Side-chain swaps in a nanobody against a DUF86 domain-containing protein

The surface this nanobody covers on the DUF86 domain-containing protein is mostly helical, with a short connecting loop, and it mixes greasy side chains with charged ones. The binder meets it with its CDR loops and some framework residues. All structures and verdicts here are computed, and none has experimental support.

Target: MSKKGREITDYLNDILGSINDVKEFVSGMTYDAFAADKKTVNAVIRSLEVLGEATKHVPASFRNRHPNIPWNKMAGMRDVLIHDYMGVDLKTVWKVAQERLPEIKPLVEGVVSEKGNE

Starting nanobody: QVQLVESGGGLVQAGGSLRLSCAASESISSLHVMGWFRQAPGPEREFVATIVISSGRTYYRNSVKGRFTISRDNAKNTVYLQMNNMKPEDTAVYYCAADDGDPRNYTPGFDYWGQGTQVTVSS

Predicted complex (target, then binder):
Amino acid sequence: MSKKGREITDYLNDILGSINDVKEFVSGMTYDAFAADKKTVNAVIRSLEVLGEATKHVPASFRNRHPNIPWNKMAGMRDVLIHDYMGVDLKTVWKVAQERLPEIKPLVEGVVSEKGNE
Amino acid sequence: QVQLVESGGGLVQAGGSLRLSCAASESISSLHVMGWFRQAPGPEREFVATIVISSGRTYYRNSVKGRFTISRDNAKNTVYLQMNNMKPEDTAVYYCAADDGDPRNYTPGFDYWGQGTQVTVSS
């Protein structure tokens, strides 16, 4: 992930790409299959890291024009889900993958289609 | 603990209008964002419109801009979706959703959802 403060659409597309990747990774799985599949769990966690990092690079002025998007939670979600001593909160990661990312995806898509100078 | 109840769905002819209502069980002034999503058979739920409760700022899916208007009435704890010049592709179950903005909820998304109301646009 490169930092480019001037190319907002790159970061928005990274957010969307990360959401789409998570959907693909968990496609057709049950929770029990997901929780037992270390490779898939790690891939989802990595995608959430990319989502959070890309969100941090979206300029504050742009985020303030779109307050209907939960930018702060998107940027910080990975840190909340990963606990140093307790490991990964797999049930919440699963809920994010199955429910929360699909809820925010169309909001981000709407912003990409509206494209402005910032 | 907010409960959302949609009403106003039904059958409408192409070119017609419907107004959906979403009544909240508690004051909506404590919520951050409310909005409408829709789901037709097949793919995932689509965003339709959102409103930031504190400011009244609105955001729309491109395909409904100029035809649909989201609004709020804080005194009635209700959000509306006025749908004009309706098209067959608007046929879907419409859901009201709310993000309460509670920092103790650590995941992004909408915390509360209604049960949905069917909207059918006939040609």

Numbering runs straight along each chain, without an antibody scheme. Every swap is in the binder, whose positions 99 to 111 lie in CDR3.

The first variant combines D102→W, T107→A, P108→L and G109→T. D102 makes a backbone hydrogen bond to target K73, T107 touches target V96 and hydrogen-bonds to R100, and G109 only grazes the surface. P108 nestles among target P70, K73, M74, M77 and I104. When these swaps are applied, contact with the target should weaken sharply. No reliable pose emerges, so new contacts are unknown. Disturbing the well-surrounded proline is one plausible cause among several.

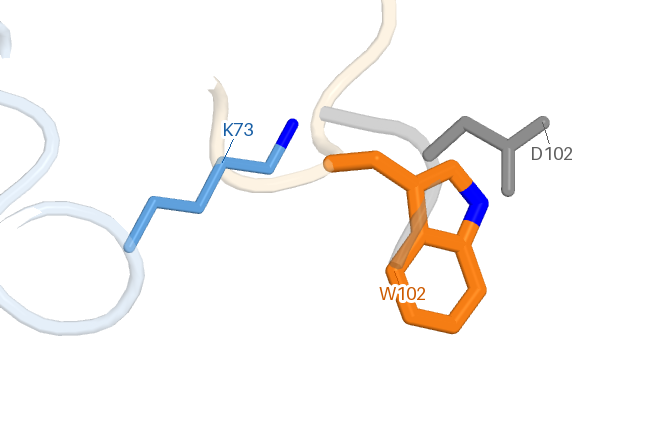
D102→W near target K73, overlaid on the earlier pose, with the old side chain gray, the new one orange and target residues blue. Each close-up shows one of several predicted models, with close polar atoms joined by dashes; the discussion ignores those that don't recur across predictions.

Consider D99→N, at a residue that just brushes target K73. Relative to the running best, still the starting design, predicted affinity is greatly lowered, and the binder has no dependable placement. Asparagine keeps the shape but drops the charge, so attraction to that lysine may matter more than the light contact suggests.

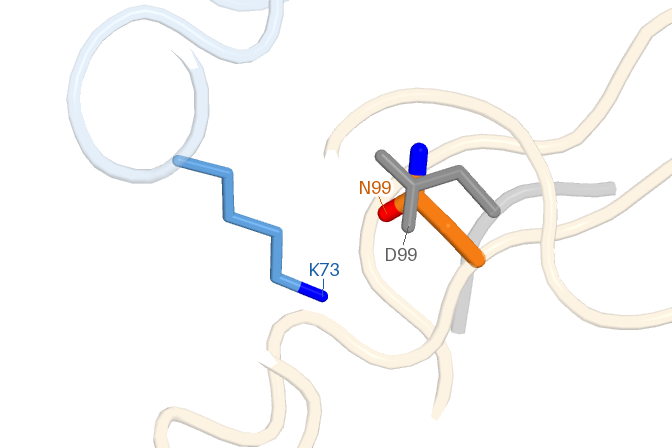
D99→N beside target K73.

Next come F110→N and D111→Y. F110 rests on target L107 and makes backbone hydrogen bonds to target R100 and E103, while D111 forms a salt bridge with that same arginine. According to the structural model, the pair greatly decreases binding and leaves the pose uncertain. A hydrophobic ring and a charge disappear together, and either could be responsible.

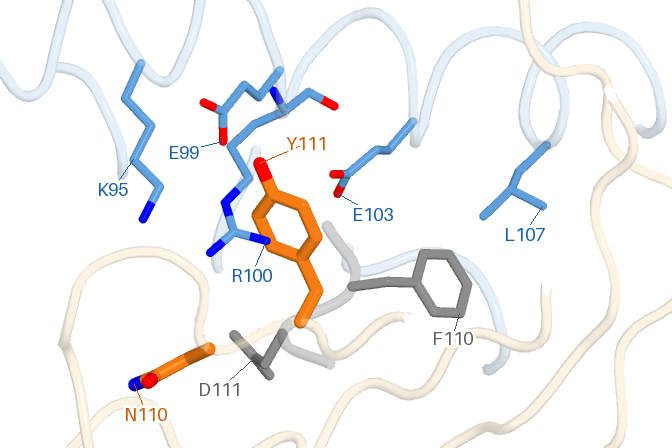
F110→N and D111→Y overlaid on the earlier pose, near target R100, E103 and L107.

F110→Q changes only the ring that lies against target L107. In simulations of the complex, this variant binds far less favorably than the running best, with no trustworthy pose. Glutamine can offer the same backbone hydrogen bonds, which points to the phenylalanine side chain as the important part.

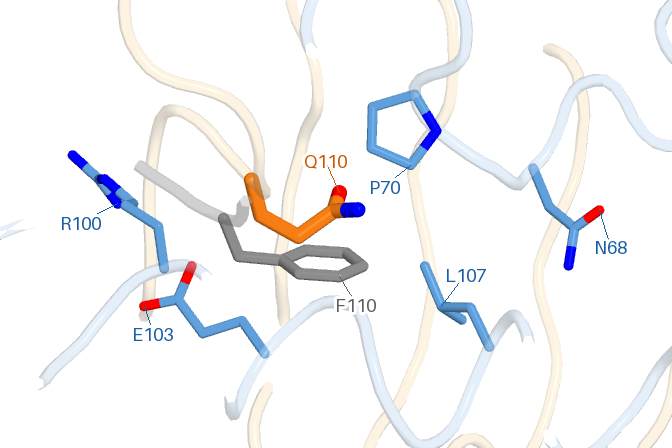
F110→Q with target R100, E103 and L107.

Now take D102→S, R104→E, N105→S and T107→S. D102 and N105 hydrogen-bond through their backbones to target K73, R104 has no lasting contact, and T107 meets target V96 and R100. If the binder is edited this way, it is predicted to bind much less strongly, and it finds no settled position. Serine at 107 offers less nonpolar surface to the target's valine, though this variant cannot single that out.

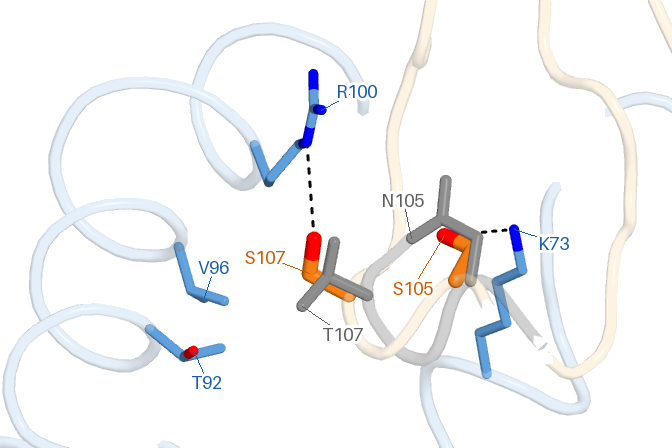
N105→S and T107→S near target K73, V96 and R100.

Another variant carries Y59→R, N105→A, Y106→D and G109→S. Y59, in CDR2, hydrogen-bonds to the backbone of target R65 and leans on H66 and N68. The binder's N105 bonds to target K73, Y106 covers target V80, and G109 makes only glancing contact. When these swaps are applied, binding should weaken a great deal. The pose is unresolved, but trading two contacting rings for charges seems likely to be costly.

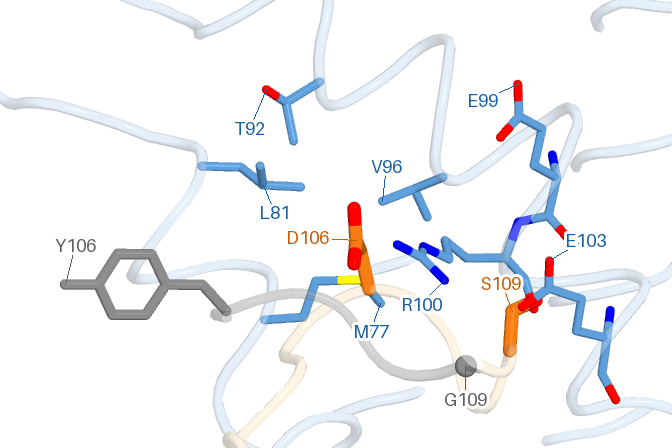
Y106→D and G109→S overlaid on the earlier pose, near target M77, L81 and R100.

Consider H32→D with Y106→F. H32, in CDR1, hydrogen-bonds to the backbone of target P67, and Y106 sits on target V80. Predicted affinity falls far below the running best, with no credible pose. Phenylalanine keeps the ring, so the new negative charge at 32 is the likelier suspect, although it is not tested alone.

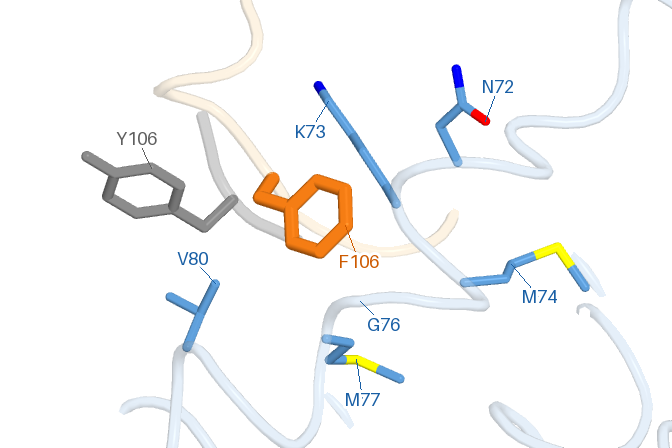
Y106→F overlaid on the earlier pose, near target K73, M77 and V80.

The next pair is R104→E, at a position with no stable contact, and T107→L, replacing the threonine against target V96 and R100. According to the structural model, this increases binding, and the variant becomes the running best. E104 still holds no contact, while the binder's L107 lies against target T92, K95 and R100. Both L107 and P108 now make backbone hydrogen bonds to target R100. The binder loses its bonds from N62 to target S113, D102 to target K73 and F110 to target R100. Leucine probably fills this patch better, aided by the greasy stems of lysine and arginine, but the charge reversal may contribute.

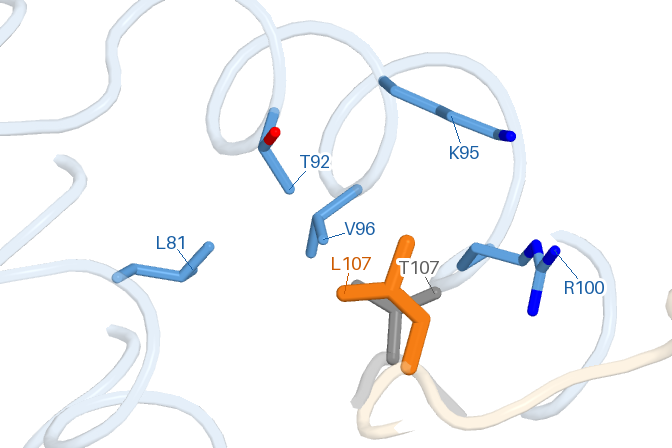
T107→L among target T92, K95, V96 and R100.

On that background, G101→R replaces a glycine that skims target K73, and F110→L replaces the ring lying on target E103 and L107. In simulations, the variant binds far less favorably than the running best and has no reliable pose. Arginine could be repelled by the lysine, and leucine may cover the ring's footprint poorly.

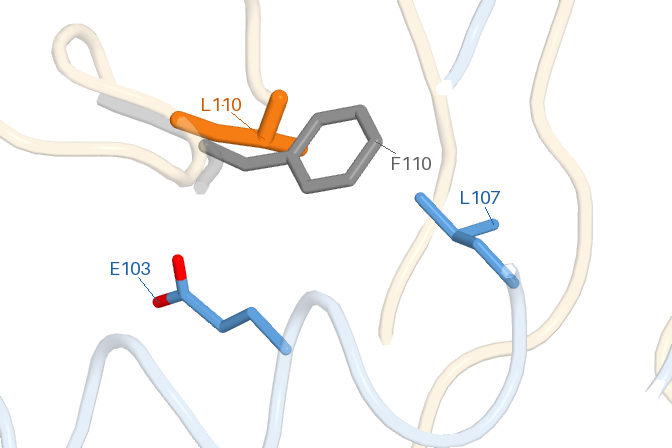
F110→L beside target E103 and L107.

Then come V52→P, G101→R, Y106→L and P108→R. V52, in CDR2, touches target P67 and N68, G101 is near target K73, Y106 covers target V80, and P108 occupies the hollow by target M74 and M77. With these swaps the binder is expected to bind much less strongly, and its placement is uncertain. Arginine looks a poor fit for that largely nonpolar hollow, but any of the swaps could be involved.

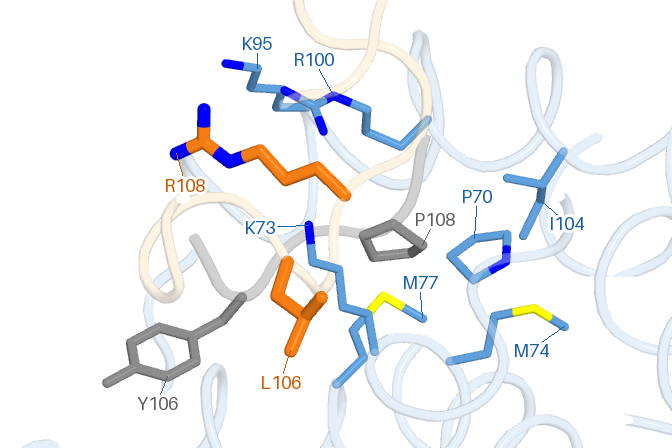
P108→R and Y106→L overlaid on the earlier pose, near target P70, K73, M74 and M77.

Y106→L and F110→L exchange the rings on target V80 and target L107, respectively. When both are applied, contact should weaken severely, and no convincing pose is found. Leucine is still hydrophobic, so flat shape or size apparently matters at one or both positions.

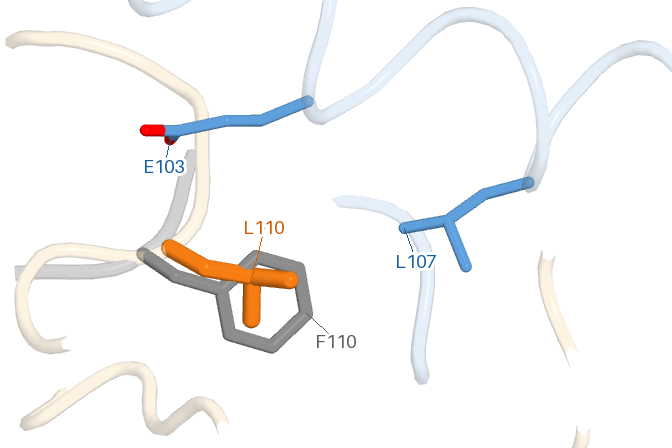
F110→L with target E103 and L107.

Consider H32→N, S55→D, N105→S and Y106→F. H32 bonds to the backbone of target P67, S55 in CDR2 has no persistent contact, N105 bonds through its backbone to target K73, and Y106 rests on target V80. Predicted affinity is raised, making this the running best. N32 and D55 hold no steady contact, S105 hydrogen-bonds to target K73, and F106 stays on target V80. The binder's D100 gains a backbone bond to that lysine, and its L107 reaches target V96. A better grip on the lysine may explain the gain, though no swap is isolated. Evidently S105 and F106, both seen in poorer variants, are acceptable in this company.

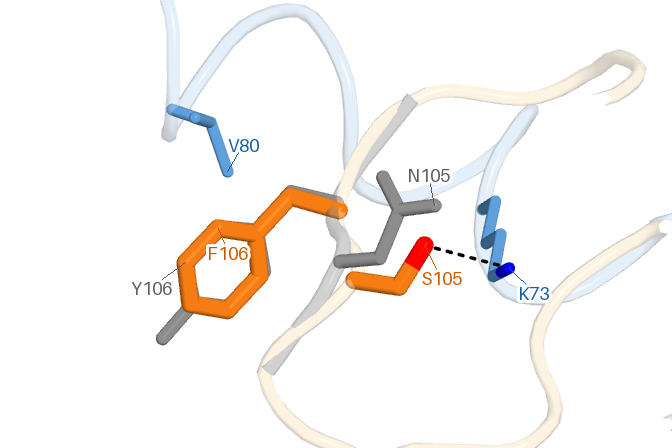
N105→S and Y106→F beside target K73 and V80.

Next are Y59→E and D100→W. Y59 bonds to the backbone of target R65 and touches N68, while D100 makes its backbone bond to target K73. According to the structural model, the pair decreases binding drastically, leaving no dependable pose. Tryptophan may crowd the loop near the lysine, and the tyrosine's contribution goes at the same time.

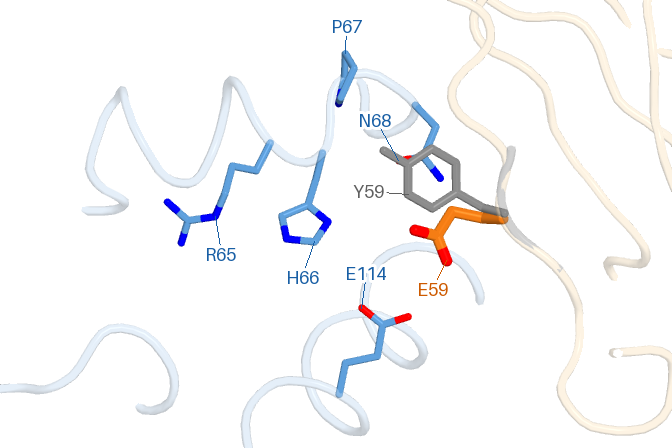
Y59→E overlaid on the earlier pose, near target R65, N68 and E114.

The following variant has N32→K, V52→I, P108→E and G109→A. N32 has no stable partner, V52 meets target P67 and N68, P108 fills its hollow and bonds to target R100, and G109 brushes target P70 and I104. In simulations, it binds far less favorably than the running best, without a clear pose. Burying glutamate among methionines is probably unfavorable, though the other swaps cloud the picture.

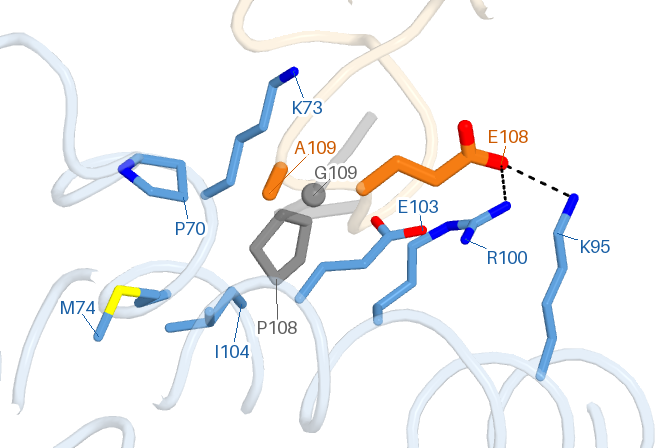
P108→E and G109→A near target P70, M74, R100 and I104.

Now take T50→L, R57→N, L107→V and G109→K. In CDR2, T50 lightly touches target N68 and L107, and R57 skirts target N64, R65 and P67. The binder's L107 lies on target T92, V96 and R100, with G109 close to the surface. So edited, the binder is predicted to bind much less strongly and cannot be placed reliably. Valine has less reach than leucine, and lysine may not fit where glycine does, but the cause remains open.

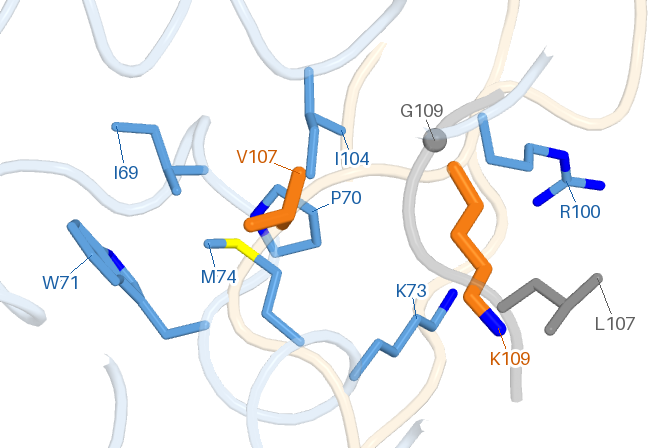
L107→V and G109→K overlaid on the earlier pose, near target P70, M74, R100 and I104.

Y59→E by itself replaces the tyrosine that bonds to target R65 and touches N68. When it is applied, contact should weaken. E59 still meets target N68, but it loses the hydrogen bond and sits near the like charge of target E114. Those costs seem to outweigh a new salt bridge from the binder's K65 to that glutamate. The drop is milder than with D100→W included, suggesting the tryptophan adds harm of its own.

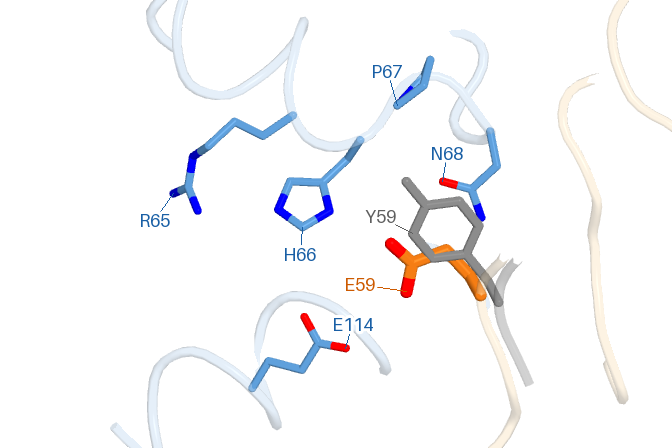
Y59→E with target R65, N68 and E114.

Consider D102→S alone, at a residue that by now has no steady contact. Predicted affinity is raised, and this becomes the running best. S102 has no lasting contact either, so contacts do not explain the gain. An effect on loop shape or local charge is possible.

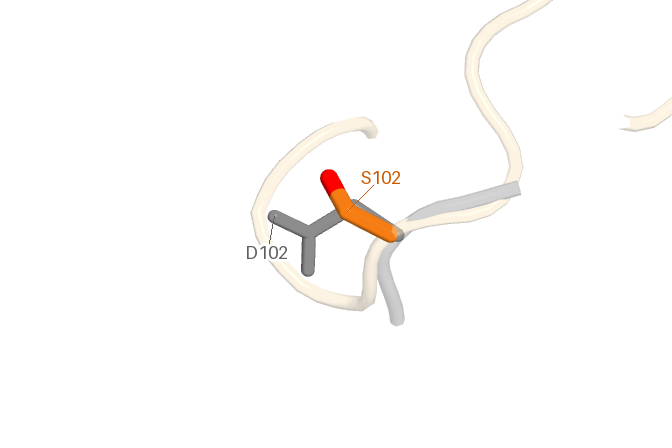
D102→S, with no target residue close enough to draw.

Then there are N32→H, S102→D, P103→G and E104→R. N32 grazes target P67, and the other three have no regular partners. According to the structural model, this set decreases binding, so the running best stands. H32 regains its bond to target P67, D102 brushes target K73, and G103 and R104 stay clear. G101 gains a backbone bond to target K73, but D100 loses its own, and S105 also loses a hydrogen bond to it. Undoing the favorable serine and loosening the loop with glycine may both contribute.

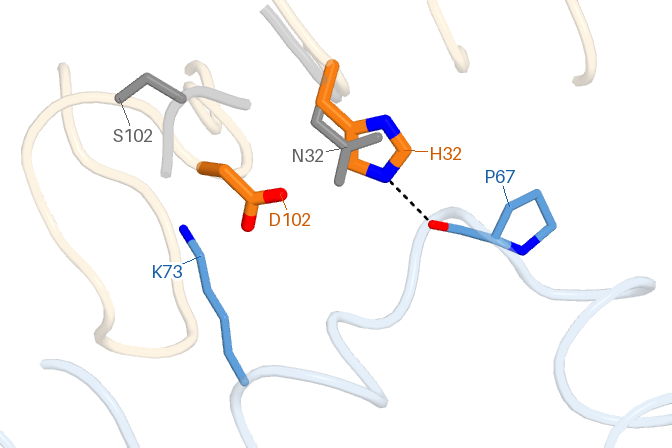
N32→H and S102→D near target P67 and K73.

The best design overall carries H32→N, S55→D, D102→S, R104→E, N105→S, Y106→F and T107→L. It has a confidently modelled interface and is predicted to bind far better than the start.

Its sequence: QVQLVESGGGLVQAGGSLRLSCAASESISSLNVMGWFRQAPGPEREFVATIVISDGRTYYRNSVKGRFTISRDNAKNTVYLQMNNMKPEDTAVYYCAADDGSPESFLPGFDYWGQGTQVTVSS

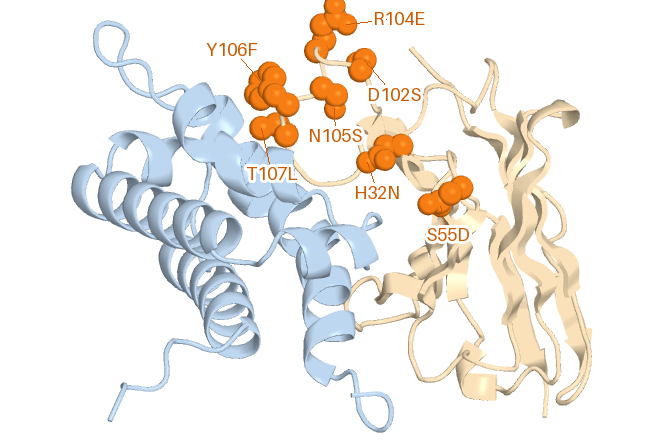
The final complex, target pale blue and binder pale orange, with side chains that differ from the start as orange spheres.

For this target, the predictions favor a CDR3 with a nonpolar core: an aromatic ring at 106 on target V80, leucine at 107 over target T92, V96 and R100, proline at 108 in the hollow around target M74 and M77, and phenylalanine at 110 against target E103 and L107. Polar residues flank that core. In the best design D99 forms a salt bridge with target K73, D100 and S105 hydrogen-bond to it, and D111 pairs with target R100. Serine is preferred to aspartate at 102.

Outside CDR3, the models favor tyrosine at 59, which holds the target's R65 to N68 stretch alongside V33, V52 and R57 of the binder. Framework F47 covers target P106 and L107, and framework E44 pairs with target K23, though neither is varied here.

The clearest things to avoid, each predicted to hurt on its own, are asparagine at 99, glutamine at 110 and glutamate at 59. Replacing P108 or G109, shrinking 107, removing the ring at 106 and adding bulk at 100 or 101 also look risky, but that evidence comes only from combined swaps.